# Mutating an antibody Fv against the protein component of ribonuclease P

The starting design was an antibody Fv modelled against the protein component of ribonuclease P from Planctomycetota, resting on it mainly through the three heavy-chain CDR loops and CDR-L3. All structures and effects described here are computed predictions, untested by experiment.

Target: MDTIRYTFTKAERLLRKKEFDKVFDEGTVFKNKFLVLYVAPGAQKCSRMGLVVSKKIGNAVRRNRVKRLLREVFRLNKNRLTVPVDIVIIPRNTFTSSLKLFDISAGFQQAIHQINKNFANEIHHN

Starting design: VH: QVQLQQSGPRLVRPSQTLSLTCAISGDTDSALAGGGSWIRQSPSRGLEWLGRTPFLLPGSNEYAVSVKSRITVNPDTSRNQFTLQLNSVTPEDTALYYCARKGDGRGQDGFAYWGQGTLVTVSS VL: QSALTQPASVSGSPGQSITISCTGTSSDVGNLKYLTWYQQHPDKAPKVLLYYVSKRPSGVSSRFSGSKSGNTASLTISGLQAEDQADYHCSSKVSIGVYVFGGGTKLTVL

Predicted complex (target, then binder):
């Protein structure tokens, strides 16, 4: 019996400024009501995510809550990605303090669908 | 649509600092993440890329070697703007200055969005 | 001198095809993988014609095509028209977020 893994490991995180800069410089933009996603071909075998949460979102407590929520959305949905990608997620001004997991999950899943279509025939040489 | 609007003085004296501002409007969530660049144009040197700042990555600025010792490009995300400061100018810095931003497409490294341009003259 | 070299001028008659070259003169521009072409009319900002050597943005005529061989990229304009009279610039990414431009080529339509 294969066990689907919903963990979010250190290897699945974009941490270095150069990694973020590469995704911003080379990535494709996908948007929905609450999120802007910059998506580039994956540099590693697994998909990775990074977060940029503006001070406009709120104080440090608020921003940390938003970060935790977005990590959870990625953790639960990363298995829907059909090719390895590097994703930087940016909450938009419409991202309010009242949003919960179910409010953003459908939009994130639709974004994954568009990412999979966009990258379906690509090899990440670029 | 993303739009870039420039402002700043058109005449600067030698040895002073040239300062220009680029204001970004339209789809600002996307534009803020992408950052911005400054490019100048003169008859003798053509187009010259000068430097850039990624808005959401402080400390990741890049500058052209020819101006690296004199240039600063700063984001102001609270105002959706970024600035150019070029210190110790000479008449050779006389040029048409543009701010510019890359397109949002995959693999597109071209500058798709340009300001209107500011002709800056450095003269006594 | 720029890391990218272009002829100063080229000319052609309406209906002809012309080619503008852009040659990399240093290893910093690599094999021109990130080569971009711009068109610039008088008193206007440059406009992207081609990126990634040969890809056209939406709205750019198929009369504009690009290729490369070795360290030289080429912009070809087929069926030359009067409105093609402009300056043409090439540029290349040197590293993430760092760019260089060629010297530019003035195209005259006779």
């Amino acid at each position: 019996m294969d066990t689907i893994r919903y963990t979010f490991t250190k290897a699945e995180r974009l941490l270095r400024k150069k990694e973020f800069d590469k995704v911003f410089d080379e990535g494709t933009v996908f948007k929905n009501k609450f999120l802007v996603l910059y998506v580039a071909p994956g540099a590693q075998k697994c998909s990775r995510m990074g977060l940029v949460v503006s001070k406009k979102i709120g104080n440090a407590v608020r921003r940390n809550r938003v970060k935790r929520l977005l990590r959870e959305v990625f953790r639960l949905n990363k298995n829907r990605l059909t090719v390895p990608v590097d994703i930087v997620i940016i909450p938009r001004n419409t991202f309010t303090s009242s949003l919960k997991l179910f409010d953003i999950s459908a939009g994130f899943q639709q974004a994954i669908h568009q990412i999979n279509k966009n990258f379906a025939n690509e090899i990440h040489h670029n | 649509q993303v739009q870039l609007q420039q402002s700043g003085p058109r005449l600067v004296r030698p040895s002073q600092t040239l300062s220009l501002t680029c204001a970004i409007s339209g789809d600002t969530d996307s534009a803020l993440a992408g950052g911005g660049s400054w490019i100048r144009q003169s008859p003798s040197r053509g187009l010259e890329w000068l430097g850039r700042t990624p808005f959401l990555l402080p400390g990741s600025n890049e500058y052209a070697v020819s101006v690296k010792s004199r240039i600063t490009v700063n984001p102001d995300t609270s105002r959706n703007q970024f600035t150019l400061q070029l210190n110790s100018v000479t008449p050779e810095d006389t040029a048409l200055y543009y701010c510019a931003r890359k397109g949002d497409g995959r693999g597109q490294d071209g500058f798709a969005y340009w300001g209107q341009g500011t002709l800056v003259t450095v003269s006594s | 001198q720029s890391a990218l070299t272009q002829p100063a001028s080229v000319s052609g008659s309406p209906g002809q095809s012309i080619t503008i070259s852009c040659t990399g003169t240093s290893s910093d521009v690599g094999n021109l993988k990130y080569l971009t072409w711009y068109q610039q009319h008088p008193d206007k900002a440059p406009k992207v014609l081609l990126y990634y050597v040969s890809k056209r943005p939406s709205g750019v005529s198929s009369r504009f095509s690009g290729s490369k061989s070795g360290n030289t990229a080429s912009l070809t304009i087929s069926g030359l028209q009067a409105e093609d009279q402009a300056d043409y610039h090439c540029s290349s990414k040197v590293s993430i977020g760092v760019y260089v431009f060629g010297g530019g080529t003035k195209l005259t339509v006779l």

Binder residues carry the prefix H: (heavy chain) or L: (light chain), and residues without a prefix belong to the target. Numbering runs sequentially along each chain rather than following an antibody scheme.

H:Ala33, H:Leu56 and H:Leu57 covered a hydrophobic patch formed by Phe20, Phe24, Tyr38 and Val52. Beside it, the acidic side chains of a target helix, Asp21, Asp25 and Glu26, were met by H:Arg52, H:Lys102 and L:Lys93. Elsewhere the charges were reversed, with H:Asp27 and H:Asp29 pairing with Lys31 and Arg92. This design was the first template, the name used here for the best design so far, on which each mutant was built.

## H:A33G

H:Ala33, in CDR-H1, rested against Phe24 and Tyr38. In comparison to the template, the mutant carrying H:A33G showed a gain in predicted affinity, and it became the new template.

Glycine only grazed the two rings, but H:Leu56 now reached Phe24, the L:Gly97 backbone hydrogen-bonded to Asp25, and H:Asp109 no longer lay near the like charge of Asp25. Removing a methyl group probably allowed the surrounding loops to settle more favorably.

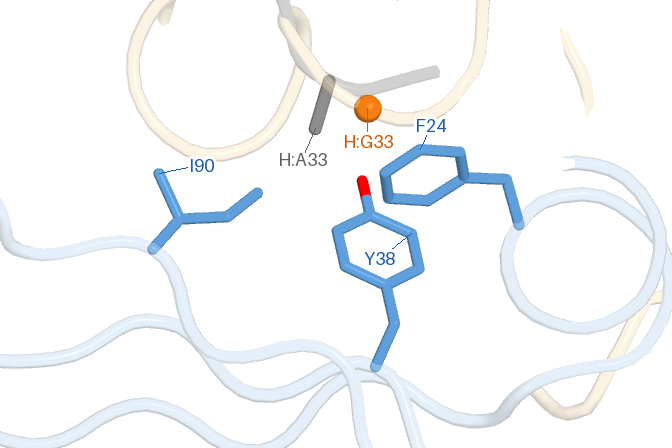
H:A33G, with the old residue in gray, the new one in orange, and target residues Phe24, Tyr38 and Ile90 in blue. Each close-up shows one of several predicted models, with close polar atoms joined by dashes; the description keeps to bonds found in a majority of the models.

## H:S30A

H:Ser30, in CDR-H1, touched Lys31 and hydrogen-bonded to Tyr38 through its backbone. With H:S30A made, binding was expected to be comparable, and the template was kept.

Alanine lost the Lys31 contact but preserved the backbone bond, while H:Arg106 gained a hydrogen bond to the Asn118 backbone. The serine hydroxyl apparently contributed little.

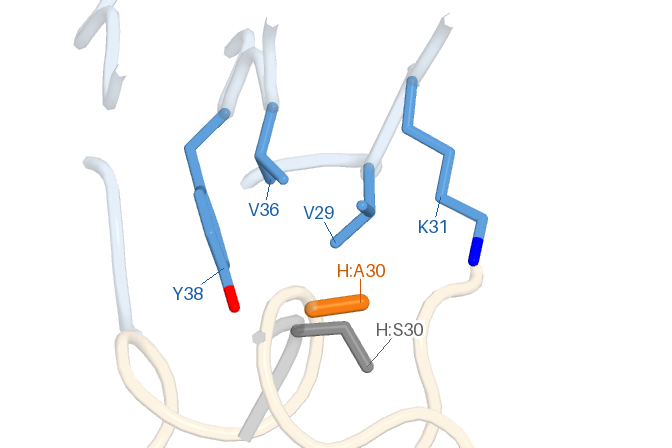
H:S30A beside target residues Val29, Lys31, Val36 and Tyr38.

## H:G34F/H:P58D/L:Y34N

H:Gly34 (CDR-H1) lay at the edge of Tyr38, the backbone of H:Pro58 (CDR-H2) hydrogen-bonded to Lys17, and L:Tyr34 (CDR-L1) brushed Glu26. Swapped into the template, H:G34F/H:P58D/L:Y34N impaired modelled binding and was set aside.

The phenylalanine merely skimmed Phe24 and Tyr38, the aspartate kept the backbone bond, and the asparagine found no lasting partner. H:Asp109 again approached Asp25. The added ring may have unsettled the loops without packing well, although no single mutation could be blamed.

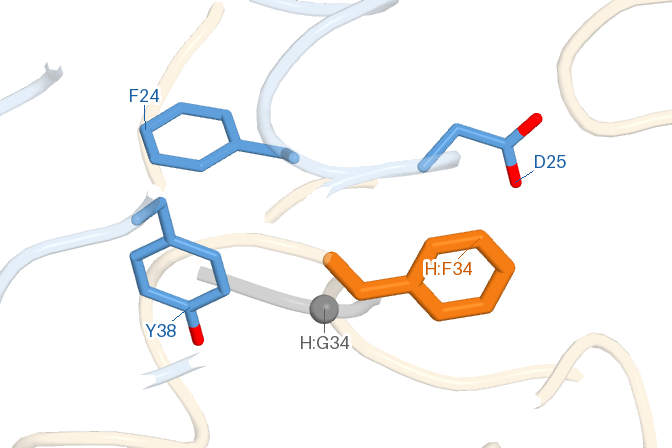
H:G34F with target residues Phe24, Asp25 and Tyr38.

## H:P54H/H:L56V/L:G97Y

In CDR-H2, H:Pro54 lightly touched Asp21 and H:Leu56 lay against Phe24 and Val52; in CDR-L3, the L:Gly97 backbone bonded to Asp25. Predicted affinity after H:P54H/H:L56V/L:G97Y stood below that of the template, which was retained.

Histidine reached Phe24, valine kept only Val52, and tyrosine lay against Asp21 and Asp25, hydrogen-bonding to the former. However, the pose shifted, breaking the H:Arg52 salt bridge to Asp21 and the backbone pairing of H:Asp104 with Val29. Accommodating the new side chains probably cost more than their contacts returned.

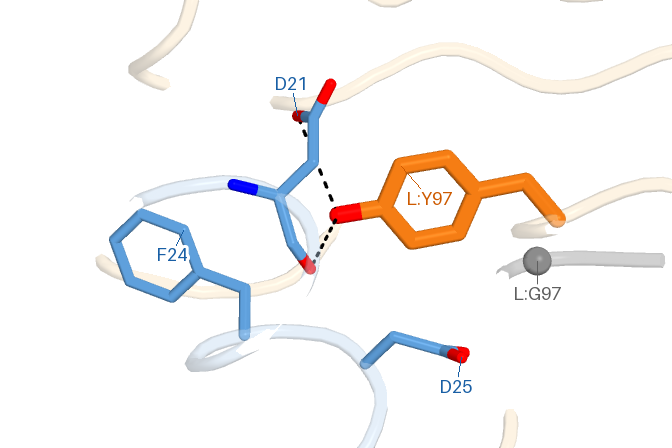
L:G97Y with target residues Asp21, Phe24 and Asp25.

## H:G34D/H:R52Q/L:Y34H

H:Arg52, in CDR-H2, formed a salt bridge with Asp21, whereas H:Gly34 and L:Tyr34 only grazed Tyr38 and Glu26, respectively. Compared with the template, H:G34D/H:R52Q/L:Y34H showed a large loss of predicted affinity and was dropped.

The mutant could not be placed reliably on the target, so its contacts were unknown. Removing a positive charge and adding a negative one near an acidic helix was a plausible cause.

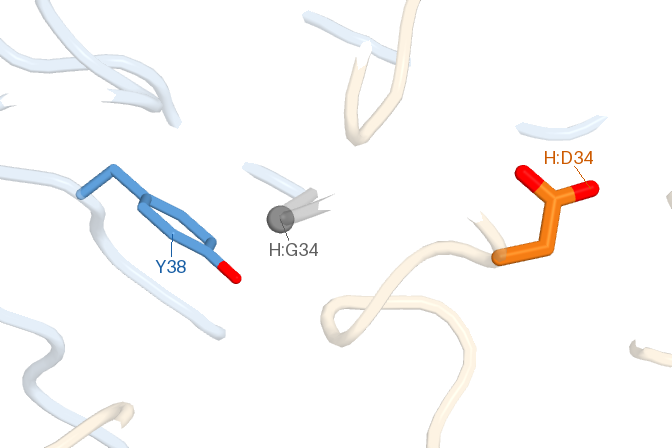
H:G34D near target Tyr38, with the mutant laid onto the template's pose.

## H:L57F

H:Leu57, in CDR-H2, nestled among Lys17, Phe20, Asp21 and Phe24. With H:L57F made, binding was predicted to be poorer, so leucine stayed.

Phenylalanine lost those contacts and made only a glancing one with Val52. The H:Pro58 bond to Lys17 also disappeared, although the H:Ser60 backbone gained one to Asp21. The site seemed to select for shape as well as hydrophobicity, accepting a branched chain more readily than a broad ring.

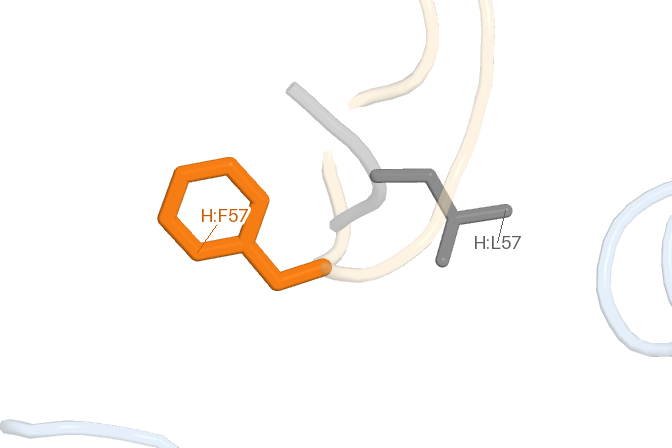
H:L57F, with the template laid onto the mutant's pose and no target residue near enough to draw.

## H:R52N/H:S60R/H:R106M

H:Arg52 paired with Asp21, nearby H:Ser60 brushed Lys17 and Asp21, and H:Arg106 (CDR-H3) lay loosely by Thr28, Asn118 and Glu122. Introduced into the template, H:R52N/H:S60R/H:R106M severely impaired computed binding and was not kept.

Asparagine lost the salt bridge, the new arginine did not replace it, and methionine settled on Thr28. This mutant shared the removal of H:Arg52 with the earlier large loss, which suggested that the bridge mattered, though neither mutant isolated it.

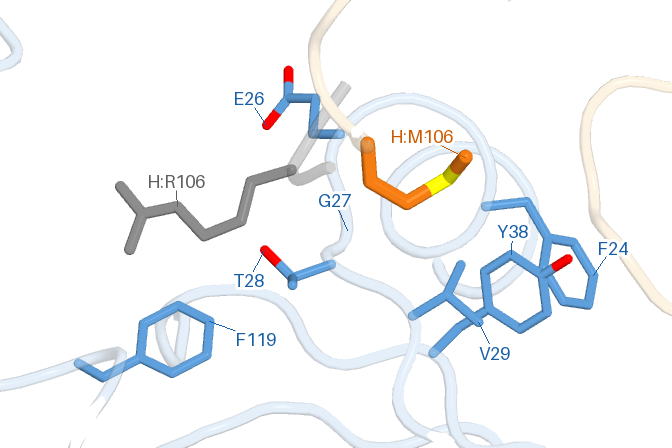
H:R106M among target residues including Gly27, Thr28, Val29 and Phe119.

## H:G35P/H:P54V/L:K55N

H:Gly35 (CDR-H1) had no stable target contact, H:Pro54 grazed Asp21, and L:Lys55 (CDR-L2) formed a salt bridge with Glu122. Predicted affinity after H:G35P/H:P54V/L:K55N stood above that of the template, and all three mutations were carried forward.

Valine packed against Phe24, proline lightly touched the same ring, and asparagine hydrogen-bonded to the His124 backbone. H:Leu56 moved from Phe24 to Ile90, and the light chain gained contacts with His125 and Asn126. Better coverage of the hydrophobic patch or of the target's C-terminal tail may have helped, but the contributions could not be separated.

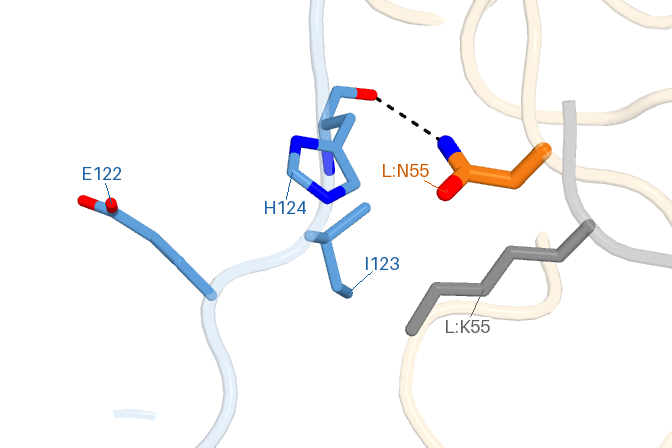
L:K55N with target residues Glu122, Ile123 and His124.

## L:K93N

L:Lys93, in CDR-L3, formed salt bridges with Asp25 and Glu26. Relative to the new template, the L:K93N mutant showed a loss of predicted affinity and was discarded.

The shorter, neutral asparagine made no steady contact. New interactions of H:Asp104 with Lys31 and H:Gly107 with Glu26 apparently could not make up for the missing positive charge beside the acidic pair.

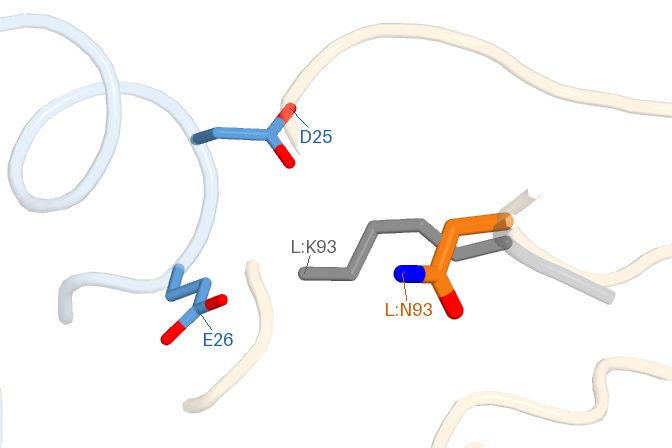
L:K93N with target residues Asp25 and Glu26.

## H:D27Y/H:D29V/H:R106V

In CDR-H1, H:Asp27 and H:Asp29 formed salt bridges with Lys31 and Arg92. H:Arg106 lay across Thr28, Asn118, Phe119 and Ile123, hydrogen-bonding to the backbones of Asn118 and Asn121. With H:D27Y/H:D29V/H:R106V made, binding was expected to be poorer, and the template stood.

Neither CDR-H1 replacement held on to the target. H:Val106 touched Thr28, Phe30 and Asn118 but could not supply arginine's side-chain hydrogen bonds. Hydrophobic residues were probably poor substitutes for this set of polar interactions.

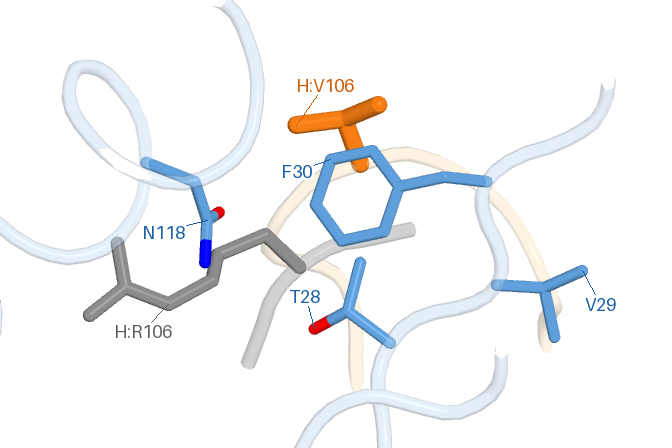
H:R106V with target residues Thr28, Val29, Phe30 and Asn118, the template laid onto the mutant's pose.

## H:D29E/H:P35F

H:Asp29 paired with Arg92, and H:Pro35 just reached Phe24. Swapped into the template, H:D29E/H:P35F weakened modelled binding and was not adopted.

Glutamate kept the salt bridge and added hydrogen bonds to Asn93, while phenylalanine lay against Asp21, Phe24 and Asp25. These local gains did not explain the outcome. The cost may have arisen elsewhere, since H:Leu57 left Asp21 and H:Arg106 left Phe119.

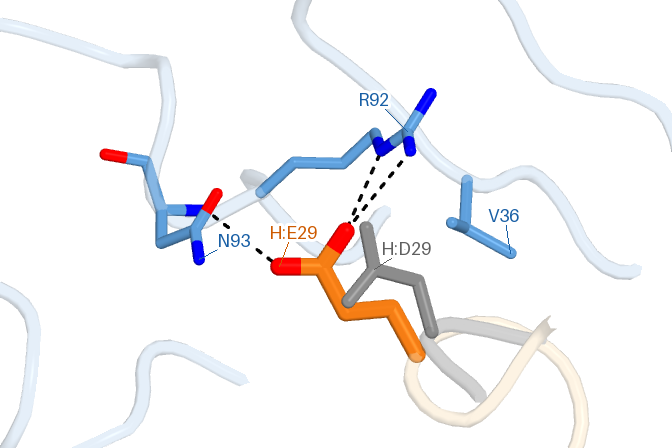
H:D29E with target residues Val36, Arg92 and Asn93.

## H:S30A/H:F55L

The H:Ser30 backbone bonded to Tyr38, while H:Phe55, in CDR-H2, had no persistent target contact. Computed affinity after H:S30A/H:F55L stood above that of the template, and this mutant took its place.

Neither new residue steadily touched the target. H:Lys102 exchanged its salt bridge and hydrogen bond with Asp25 for packing against that residue and a bond to the Gly27 backbone. The contacts offered no clear explanation. The earlier neutrality of H:S30A pointed toward an indirect effect of H:F55L, but that comparison had used a different template.

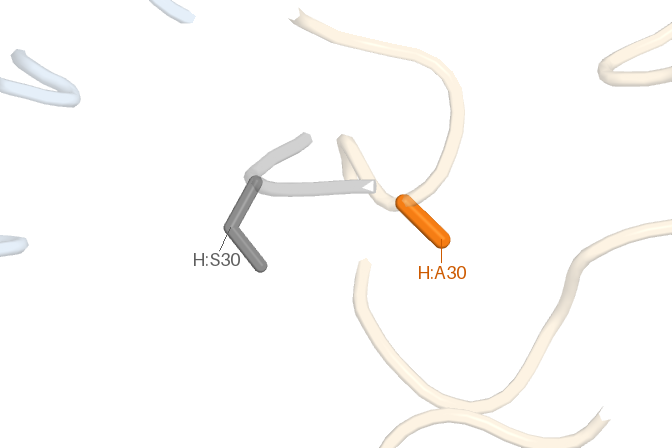
H:S30A, with the previous template laid onto the mutant's pose and no target residue close enough to show.

## L:Y52T

L:Tyr52, in CDR-L2, now leaned on Ile123 in the target's tail. In comparison to the template, L:Y52T showed essentially no change in predicted affinity, and tyrosine was retained.

Threonine lost the contact without forming another, which suggested that this peripheral packing contributed little.

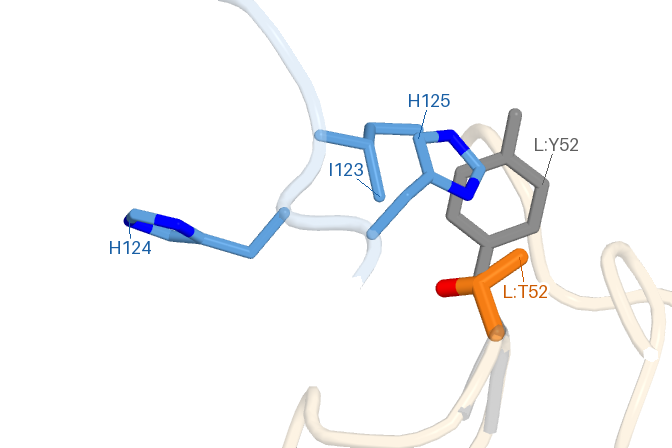
L:Y52T with target residues Ile123, His124 and His125.

## H:K102D

H:Lys102, in CDR-H3, lay against Asp25 and hydrogen-bonded to the Gly27 backbone. With H:K102D made, binding was predicted to be far poorer, so lysine remained.

Aspartate placed a negative charge beside Asp25, and H:Arg106 lost its hold on Asn118 and Phe119. Repulsion probably disturbed the loop beyond the mutated site. Charge thus appeared important here even though the template's lysine no longer formed a direct salt bridge.

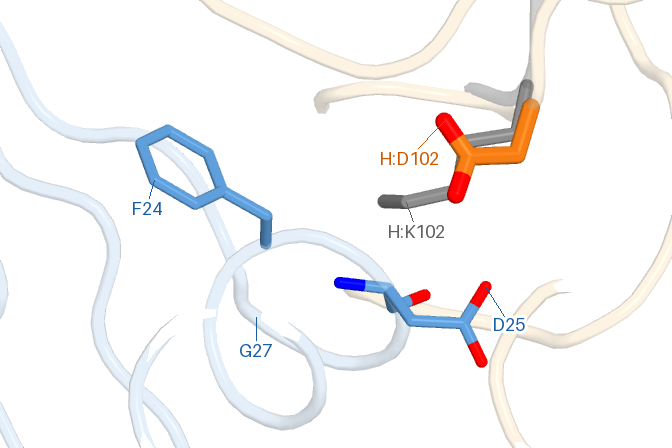
H:K102D with target residues Phe24, Asp25 and Gly27.

## H:L32M/H:G34I/H:S60N

H:Leu32 (CDR-H1) skimmed Val36 and Tyr38, the H:Gly34 backbone now bonded to Tyr38, and H:Ser60 grazed Asp21. Placed in the template, H:L32M/H:G34I/H:S60N impaired predicted binding and was set aside.

Methionine only brushed Tyr38, isoleucine packed against Val29 and Tyr38, and asparagine rested on Asp21. The bond to Tyr38 passed to H:Gly33, and H:Leu57 left Lys17. The extra packing did not account for a loss; one possibility was that a β-branched residue strained a backbone suited to glycine.

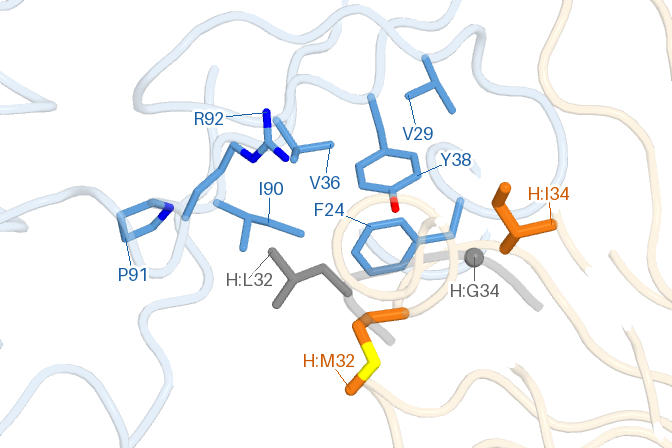
H:G34I and H:L32M among target residues including Phe24, Val29, Val36 and Tyr38.

## L:K93Y

L:Lys93 still bridged Asp25 and Glu26. Predicted affinity after L:K93Y stood below that of the template, which was kept.

Tyrosine lay against both acids and hydrogen-bonded to Glu26, while H:Arg52 switched from Asp21 to Asp25 and H:Leu57 lost Lys17 and Asp21. Since both a small and a large neutral replacement had fared worse, the positive charge was probably what this position needed.

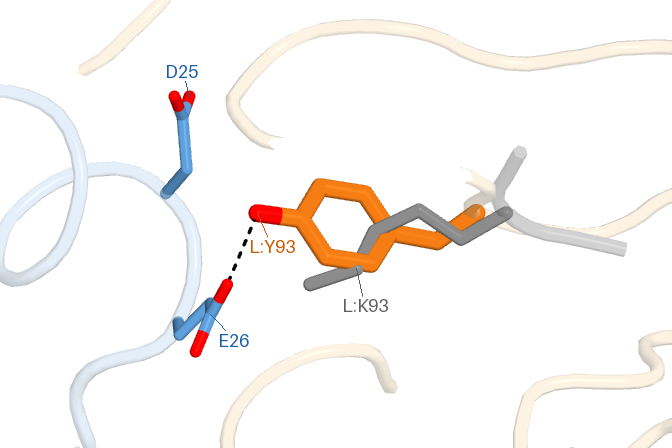
L:K93Y with target residues Asp25 and Glu26.

## H:T28S/H:G34E

In CDR-H1, H:Thr28 lightly touched Arg92, and the H:Gly34 backbone bonded to Tyr38. Compared with the template, H:T28S/H:G34E showed a large loss of computed affinity and was dropped.

Serine had no lasting contact, while glutamate kept the backbone bond and lay against Tyr38. CDR-H3 lost packing with Val29 and Phe119, and H:Asp109 drew close to Asp25. Added bulk and negative charge may have displaced that loop. Every mutant replacing H:Gly34 had lost ground, the acidic ones most, though each carried other mutations too.

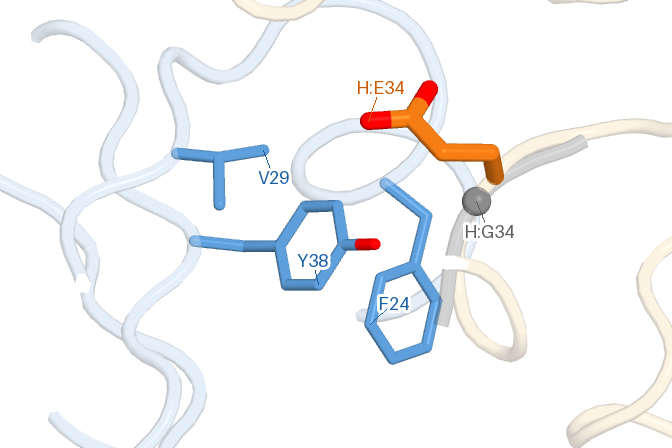
H:G34E with target residues Phe24, Val29 and Tyr38.

## H:S30A/H:A33G/H:G35P/H:P54V/H:F55L/L:K55N

The best design overall combined these six mutations. Its interface was modelled with confidence, and its predicted binding was far better than that of the starting design.

Final design: VH: QVQLQQSGPRLVRPSQTLSLTCAISGDTDAALGGPGSWIRQSPSRGLEWLGRTVLLLPGSNEYAVSVKSRITVNPDTSRNQFTLQLNSVTPEDTALYYCARKGDGRGQDGFAYWGQGTLVTVSS VL: QSALTQPASVSGSPGQSITISCTGTSSDVGNLKYLTWYQQHPDKAPKVLLYYVSNRPSGVSSRFSGSKSGNTASLTISGLQAEDQADYHCSSKVSIGVYVFGGGTKLTVL

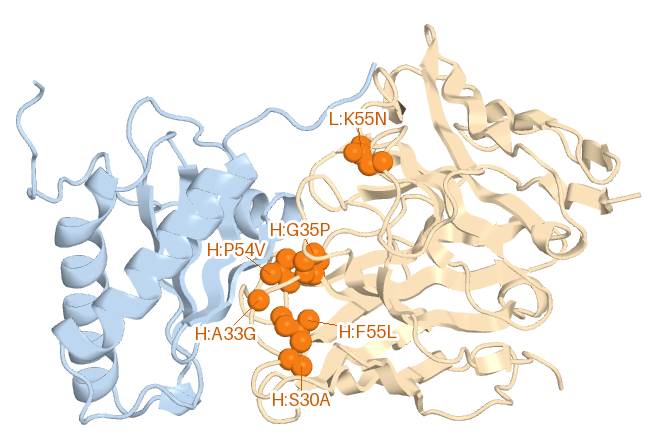
The final complex, with the target in pale blue, the binder in pale orange and the side chains that differ from the start as orange spheres.

## What the target wants from a binder

The predictions favored positive side chains facing Asp21, Asp25 and Glu26. Single mutations supported lysine at L:93 and H:102, while the case for H:Arg52 rested on combined mutants. Similarly indirect evidence favored H:Asp27 and H:Asp29 opposite Lys31 and Arg92, and H:Arg106 for packing and hydrogen bonding around Asn118.

Over the hydrophobic patch, the predictions favored aliphatic residues of moderate size: H:Val54 on Phe24, H:Leu56 on Val52 and Ile90, and especially H:Leu57 against Phe20 and Phe24. Beside Tyr38, they favored a compact CDR-H1, with glycine at H:33 and probably at H:34. The H:Ser30 hydroxyl and the L:Tyr52 ring appeared dispensable.

The changes to avoid, on these predictions, were adding negative charge or removing positive charge near the acidic helix, placing phenylalanine at H:57, and probably adding bulk at H:34 or H:35. Larger side chains often made new contacts while established ones slipped elsewhere, so each mutation had to be judged across the whole interface.